# Designing an antibody Fv against GlcE

The target is glycolate oxidase subunit GlcE from Alphaproteobacteria, possibly a single domain of it.

Target sequence: MKHAGPAALDALAPLLEAIRARPGLTERKPGVFYRKHQAWLHFHEDPAGLFADLKVEGDWKRFDVTDAAGGVALVACLDAEIGA

Starting Fv, with heavy chain (HC) and light chain (LC) each numbered sequentially: VH: QVQLVESGGGLVKPGGSLRLSCAASGFTFSDSWMTWIRQAPGQGLEWVSYISRGSTAIYYADSVKGRFTISRDNAKNSLFLQMNSLRVEDTAVYYCARNGSGNDFPVWGQGTTVTVSS VL: DIQMTQSPSSLSASVGDRVTITCRASQSILDFLNWYQQKPGKAPKLLIYAASKLQSGVPSRFSGSGSGTDFTLTISSLQPEDFATYYCQQSPFQPPYTFGQGTRLEIK

Predicted complex (target, then binder):
Amino acid sequence: MKHAGPAALDALAPLLEAIRARPGLTERKPGVFYRKHQAWLHFHEDPAGLFADLKVEGDWKRFDVTDAAGGVALVACLDAEIGA
Amino acid sequence: QVQLVESGGGLVKPGGSLRLSCAASGFTFSDSWMTWIRQAPGQGLEWVSYISRGSTAIYYADSVKGRFTISRDNAKNSLFLQMNSLRVEDTAVYYCARNGSGNDFPVWGQGTTVTVSS
Amino acid sequence: DIQMTQSPSSLSASVGDRVTITCRASQSILDFLNWYQQKPGKAPKLLIYAASKLQSGVPSRFSGSGSGTDFTLTISSLQPEDFATYYCQQSPFQPPYTFGQGTRLEIK
Repeated sequence: MKHAGPAALDALAPLLEAIRARPGLTERKPGVFYRKHQAWLHFHEDPAGLFADLKVEGDWKRFDVTDAAGGVALVACLDAEIGA
Repeated sequence: QVQLVESGGGLVKPGGSLRLSCAASGFTFSDSWMTWIRQAPGQGLEWVSYISRGSTAIYYADSVKGRFTISRDNAKNSLFLQMNSLRVEDTAVYYCARNGSGNDFPVWGQGTTVTVSS
Repeated sequence: DIQMTQSPSSLSASVGDRVTITCRASQSILDFLNWYQQKPGKAPKLLIYAASKLQSGVPSRFSGSGSGTDFTLTISSLQPEDFATYYCQQSPFQPPYTFGQGTRLEIK
């Protein structure tokens, strides 16, 4: 599994736009987000699909974001972490 | 004055082919996700196909997979739909739409009519 | 696949009435729900995006509400020009971006 390349980021663009609209995030490079100056969310590609790693309570949690349902689960979790 | 203008519709026999075009103006076409949507006579709206800004993410409705091909030419501000192996049930008005950032459709063309009939 | 169910399929109302149309998603779509108006012979027109945000140029008598799976479009005081068919459409992230079957609104 490797960091998401340009084609994978193109496929994820609708999800990335939704994430960019959230407050308190810094996108230091495409698909790599920091919060409170720490690495917080980044994306990977694999033959099995597209994946996001989000930092939750100090640990990385992986989401399969290949389809819409996975993107919804990620954003719901992300919003709970930001707003809570 | 953002505008989308579809062309290339017409009457075709089952099994035939048509190529639809959509000319875009008044916005940066290369920054937009683009979509084809169709509406059969007296029926609702059906999403048909989507293409990303760089053409590397492309999706089709199951009803058209393997028969339709979406493409774009960003230098010419143009979107295309190649329709092969046409069936009577493909009869519809075909709309070109620009996706908003949330994949709503704030901009639609006027539509072009495709009739598949013996 | 995310399925969208609108209700009612049609209704009649008088000028000045408050009208509601509902849309249900088969699974959570957060607030990624959009509403369109379509008049005969015309392309659809975006009314509401992100469940509740009014598109520029749309009259304030139109409003949207809901999140998750259940959504409502409201016309607070029906006008003669509101005779049309209304569609909801889901849009979270990756395609397909499916539509409800439509609601035909007739003015008495």

Every structure and binding verdict here is a prediction from a modeled interface, not a measurement.

## CDR-H2 and the light-chain loops

True or false: HC T56P with LC F93Y strengthens predicted binding.

Result: False; it gets far weaker. HC T56 starts out hydrogen-bonded to target D10 and resting on A7, while LC F93 lies against target L15, A18, G71, V72 and V75. The variant has no reliable pose. Proline removes a bonding hydroxyl and tyrosine brings one to a greasy patch, so either could be responsible.

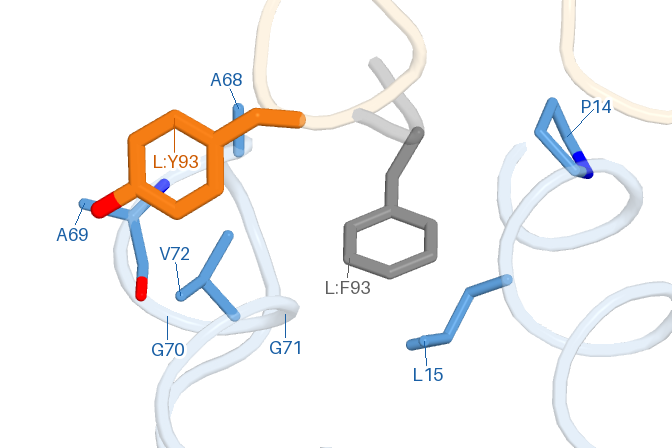
LC F93Y overlaid on the earlier pose near target L15, G71 and V72, with the old side chain gray, the new one orange and the target blue. Only one of the repeated predictions is pictured each time, with dashes for its possible hydrogen bonds; a bond that most other predictions lack is treated as absent in the text.

Is the LC Q94R variant a predicted downgrade from the incumbent?

Result: Yes, a large one. Glutamine hydrogen-bonds to the backbone of target A11 and leans on D67. Arginine might seem a natural partner for that aspartate, but no convincing complex emerges, perhaps because it is too long.

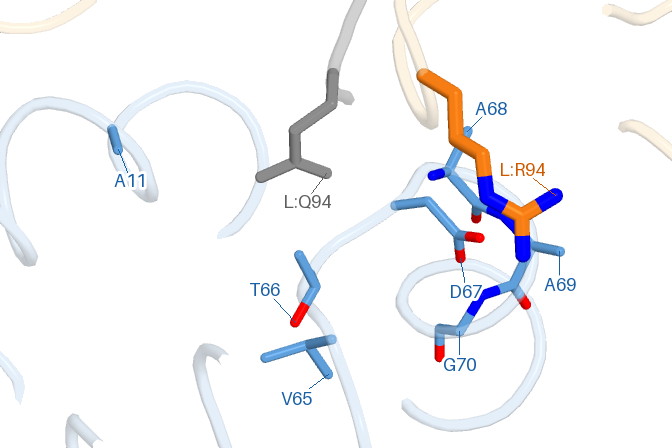
LC Q94R overlaid on the earlier pose near target A11 and D67.

Would LC L30R hurt how this binder sticks to the target?

Result: Yes, it's predicted to hurt badly. Leucine covers target V72 and V75, and with arginine the placement becomes uncertain. A charged group probably suits these valines poorly.

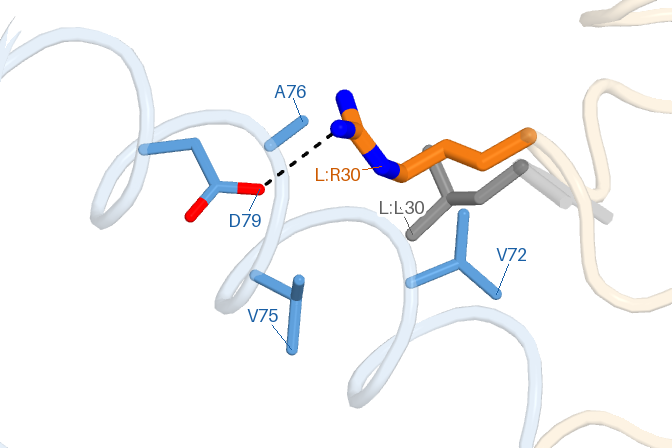
LC L30R beside target V72, V75, A76 and D79.

If HC N103R and LC F32M were made, would predicted binding suffer?

Result: Yes, severely. HC N103 only grazes target P14, and LC F32 only grazes target A18, yet the variant finds no dependable pose. Such light contacts don't explain the loss.

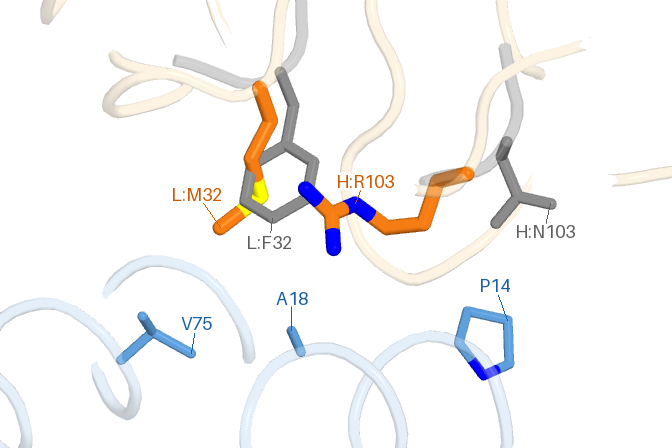
HC N103R and LC F32M with target P14, A18 and V75.

After HC A57P, is the binder predicted to attach better than before?

Result: No, far less well. Alanine's methyl group sits against target A11, and the proline variant cannot be placed with confidence. Its ring may crowd that spot or distort CDR-H2.

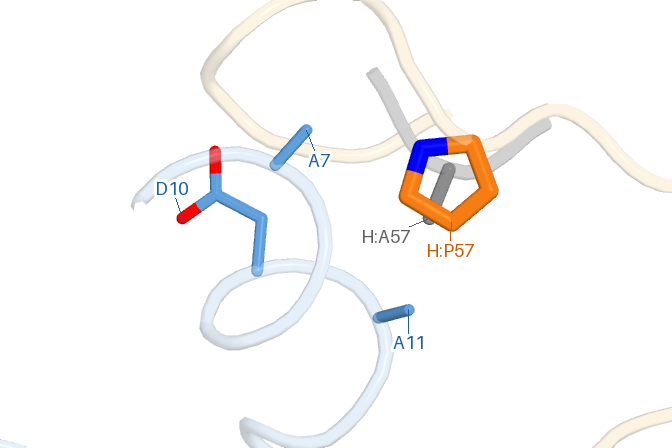
HC A57P near target A7, D10 and A11.

Where does the variant with LC S28Y and LC Y97D land relative to the incumbent?

Result: Far below it in predicted binding. LC Y28 settles onto target V72, which serine only brushed, but LC L30 and P92 lose their hold on that valine. LC D97 also gives up tyrosine's faint touch on target P14. The new contact may simply displace more useful ones, though neither change is tested alone.

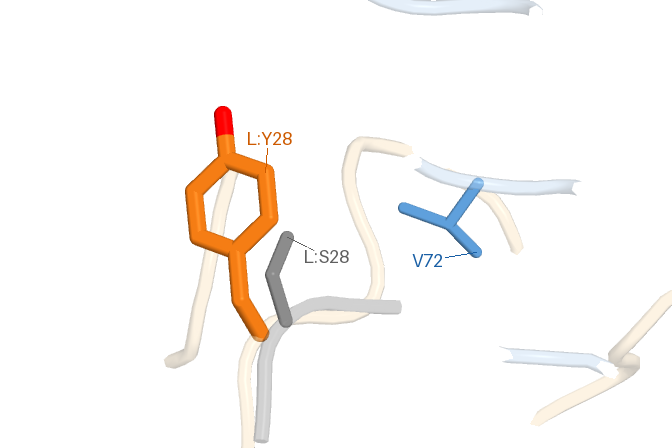
LC S28Y beside target V72.

## Around target D10 to A18

True or false: HC A57H strengthens predicted binding.

Result: False; it gets much weaker. Histidine replaces the small alanine against target A11 and, like proline, leaves the pose unresolved. Together they suggest little room here.

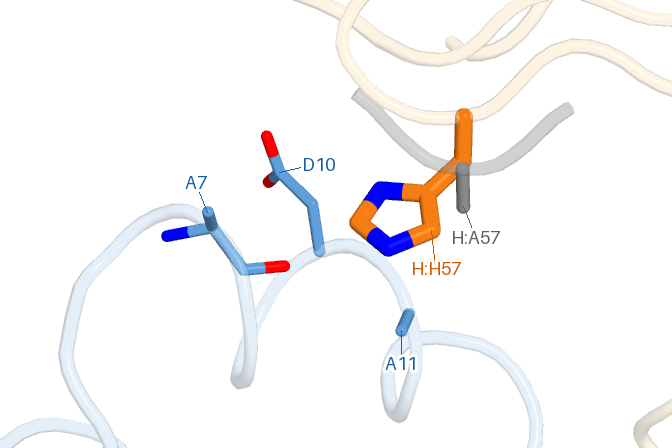
HC A57H near target A7, D10 and A11.

Should HC N103S with LC Y97W be considered a downgrade?

Result: No, a predicted upgrade, and this variant becomes the incumbent. Both positions only skim target P14, before and after. The gains appear elsewhere: LC L30 reaches target A76, and LC F32 firms up against target A18. The pair may subtly reseat the loops, but the credit can't be divided.

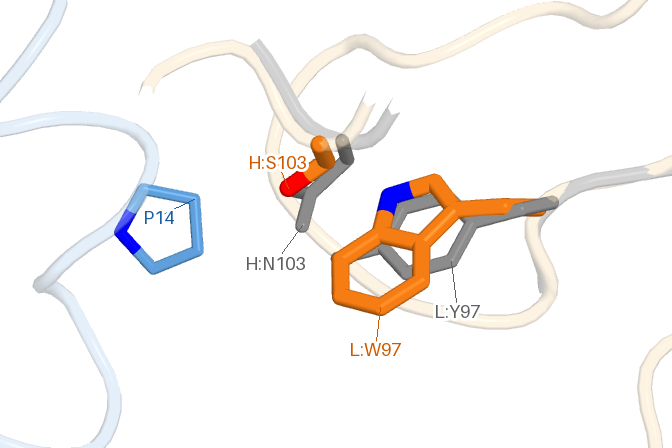
LC Y97W and HC N103S around target P14.

Would HC S52Y hurt how the binder sticks?

Result: No, it's predicted to help, and it carries forward. Serine's hydrogen bond to target D10 gives way to tyrosine lying against D10 and A13. HC T56 also presses onto D10, and LC Q94 shows its bond to the A11 backbone again. A broad ring covering the helix seems worth more than the small polar contact.

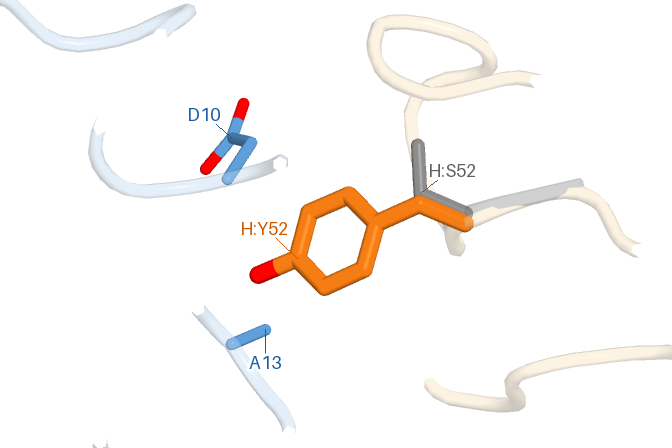
HC S52Y against target D10 and A13.

If HC Y59V and LC F32L were made, would predicted binding suffer?

Result: Yes, it would. HC Y59 loses its light touch on target A11, and LC F32 its packing against target A18. Neither smaller replacement keeps a steady contact, so both may lack the reach of the aromatic rings.

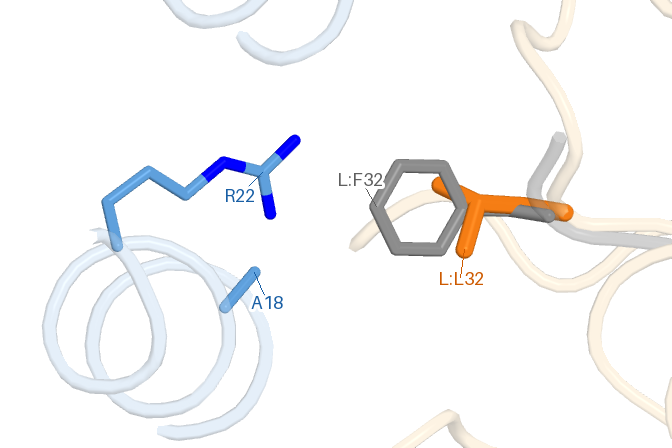
LC F32L near target A18 and R22.

After HC A57G and LC F93D, is the binder predicted to attach better?

Result: No, far less well. Glycine removes the methyl that meets target A11, aspartate puts a charge where phenylalanine covered target L15, V72 and their neighbors, and no trustworthy pose remains. Burying that charge looks costly, although glycine could also loosen CDR-H2.

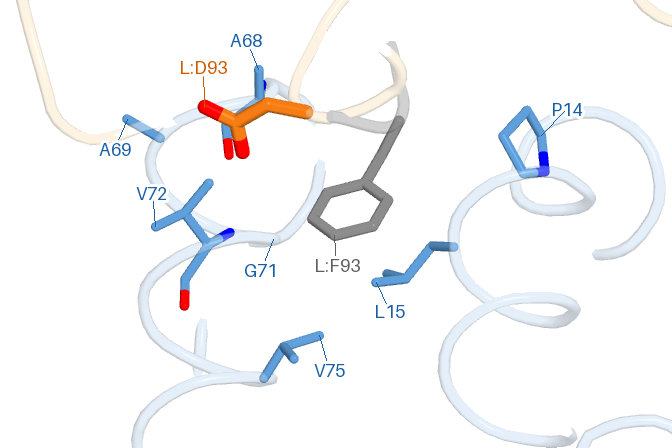
LC F93D overlaid on the earlier pose near target L15, V72 and V75.

## Target D10, the D67 loop and the hydrophobic patch

Where does the variant with HC G54S and LC Q94T land relative to the incumbent?

Result: Above it in predicted binding, so both changes are kept. HC S54 hydrogen-bonds to target D10, where glycine made no steady contact. LC T94 gives up the bond to the target's A11 backbone but nestles against D67 and A68, while LC F93 extends to P14. The added hydroxyl, the compact threonine or both may account for the gain.

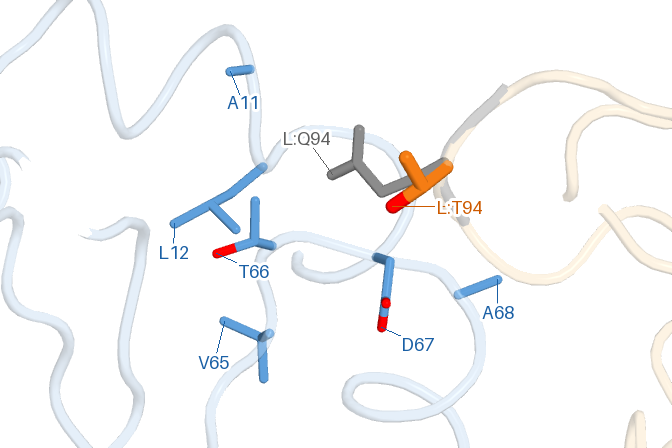
LC Q94T among target A11, D67 and A68.

True or false: HC Y52K strengthens predicted binding.

Result: False; it gets far weaker. Tyrosine's packing on target D10 and A13 gives way to an uncertain pose. Lysine could in principle pair with D10, but it offers neither tyrosine's flat face nor serine's short hydroxyl, which may matter more than charge.

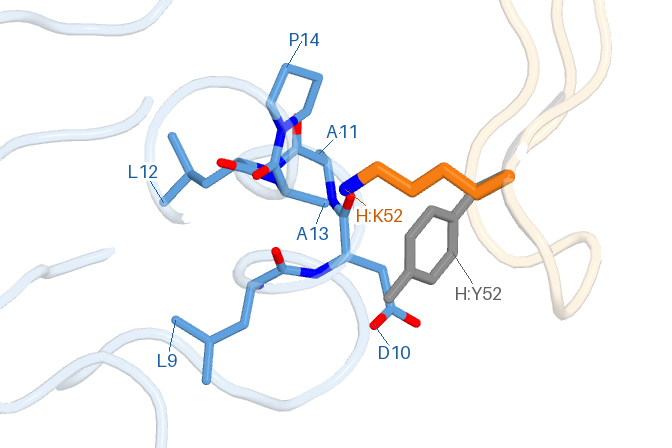
HC Y52K overlaid on the earlier pose near target D10 and A13.

Is HC S103L with LC F93Y a predicted downgrade?

Result: Yes, a steep one. HC L103 leans on target P14, which serine barely reached, while LC Y93 loses P14 but keeps the rest of phenylalanine's patch. HC Y59 gains a bond to the target's A11 backbone, but HC S101 leaves target E17 and LC F32 leaves target A18. Leucine may wedge the loops out of place, or the tyrosine hydroxyl may be unwelcome.

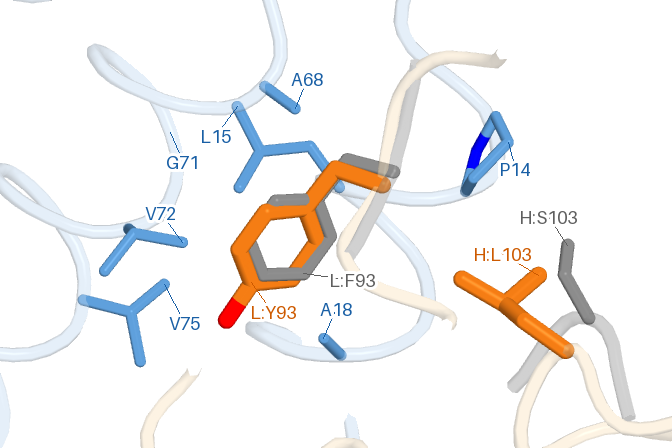
LC F93Y and HC S103L with target P14, L15, A18 and V72.

Would LC L30F hurt how the binder sticks?

Result: Yes, it's predicted to hurt. Leucine spans target V72 and V75, whereas phenylalanine shifts to V75 and A76. LC F32 picks up V75, apparently without making up for V72. Shape seems to matter here as well as hydrophobicity.

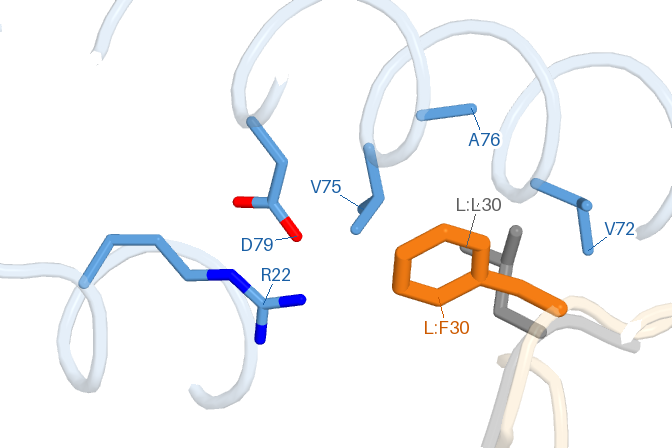
LC L30F beside target V72, V75 and A76.

## What GlcE wants from a binder

The best design carries HC S52Y, G54S and N103S with LC Q94T and Y97W. It has a confidently modeled interface and is predicted to bind far better than the start.

Its sequence: VH: QVQLVESGGGLVKPGGSLRLSCAASGFTFSDSWMTWIRQAPGQGLEWVSYIYRSSTAIYYADSVKGRFTISRDNAKNSLFLQMNSLRVEDTAVYYCARNGSGSDFPVWGQGTTVTVSS VL: DIQMTQSPSSLSASVGDRVTITCRASQSILDFLNWYQQKPGKAPKLLIYAASKLQSGVPSRFSGSGSGTDFTLTISSLQPEDFATYYCQQSPFTPPWTFGQGTRLEIK

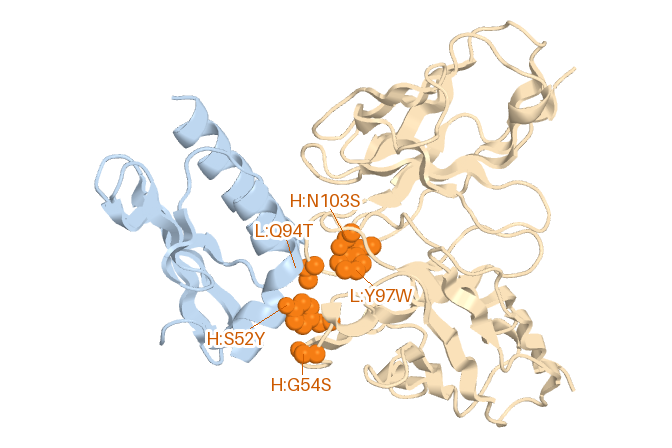
The whole final complex, with the target pale blue, the binder pale orange and the changed side chains as orange spheres.

Along the target's D10 to E17 stretch, the predictions favor aromatic cover and short hydroxyl side chains. HC W33 lies over A13, P14 and E17, HC Y52 covers D10 and A13, HC S54 and T56 hydrogen-bond to D10, and HC S101 rests against E17. HC 57 does best as alanine, facing target A11.

On the hydrophobic patch, they favor phenylalanine at LC 93, spanning target P14, L15, A18, G71, V72 and V75, although its replacements are only tested alongside other changes. Around it, leucine suits LC 30 on target V72 and V75, LC P92 meets V72, and LC F32 meets A18. Compact threonine fits LC 94 beside target D67 and A68. HC S103 and LC W97 are supported only as a pair.

The predictions disfavor long positive side chains at HC 52, LC 30 and LC 94, even with acidic target residues nearby. They also argue against proline or histidine at HC 57, and against larger rings that gain a contact while existing packing on target V72 is lost.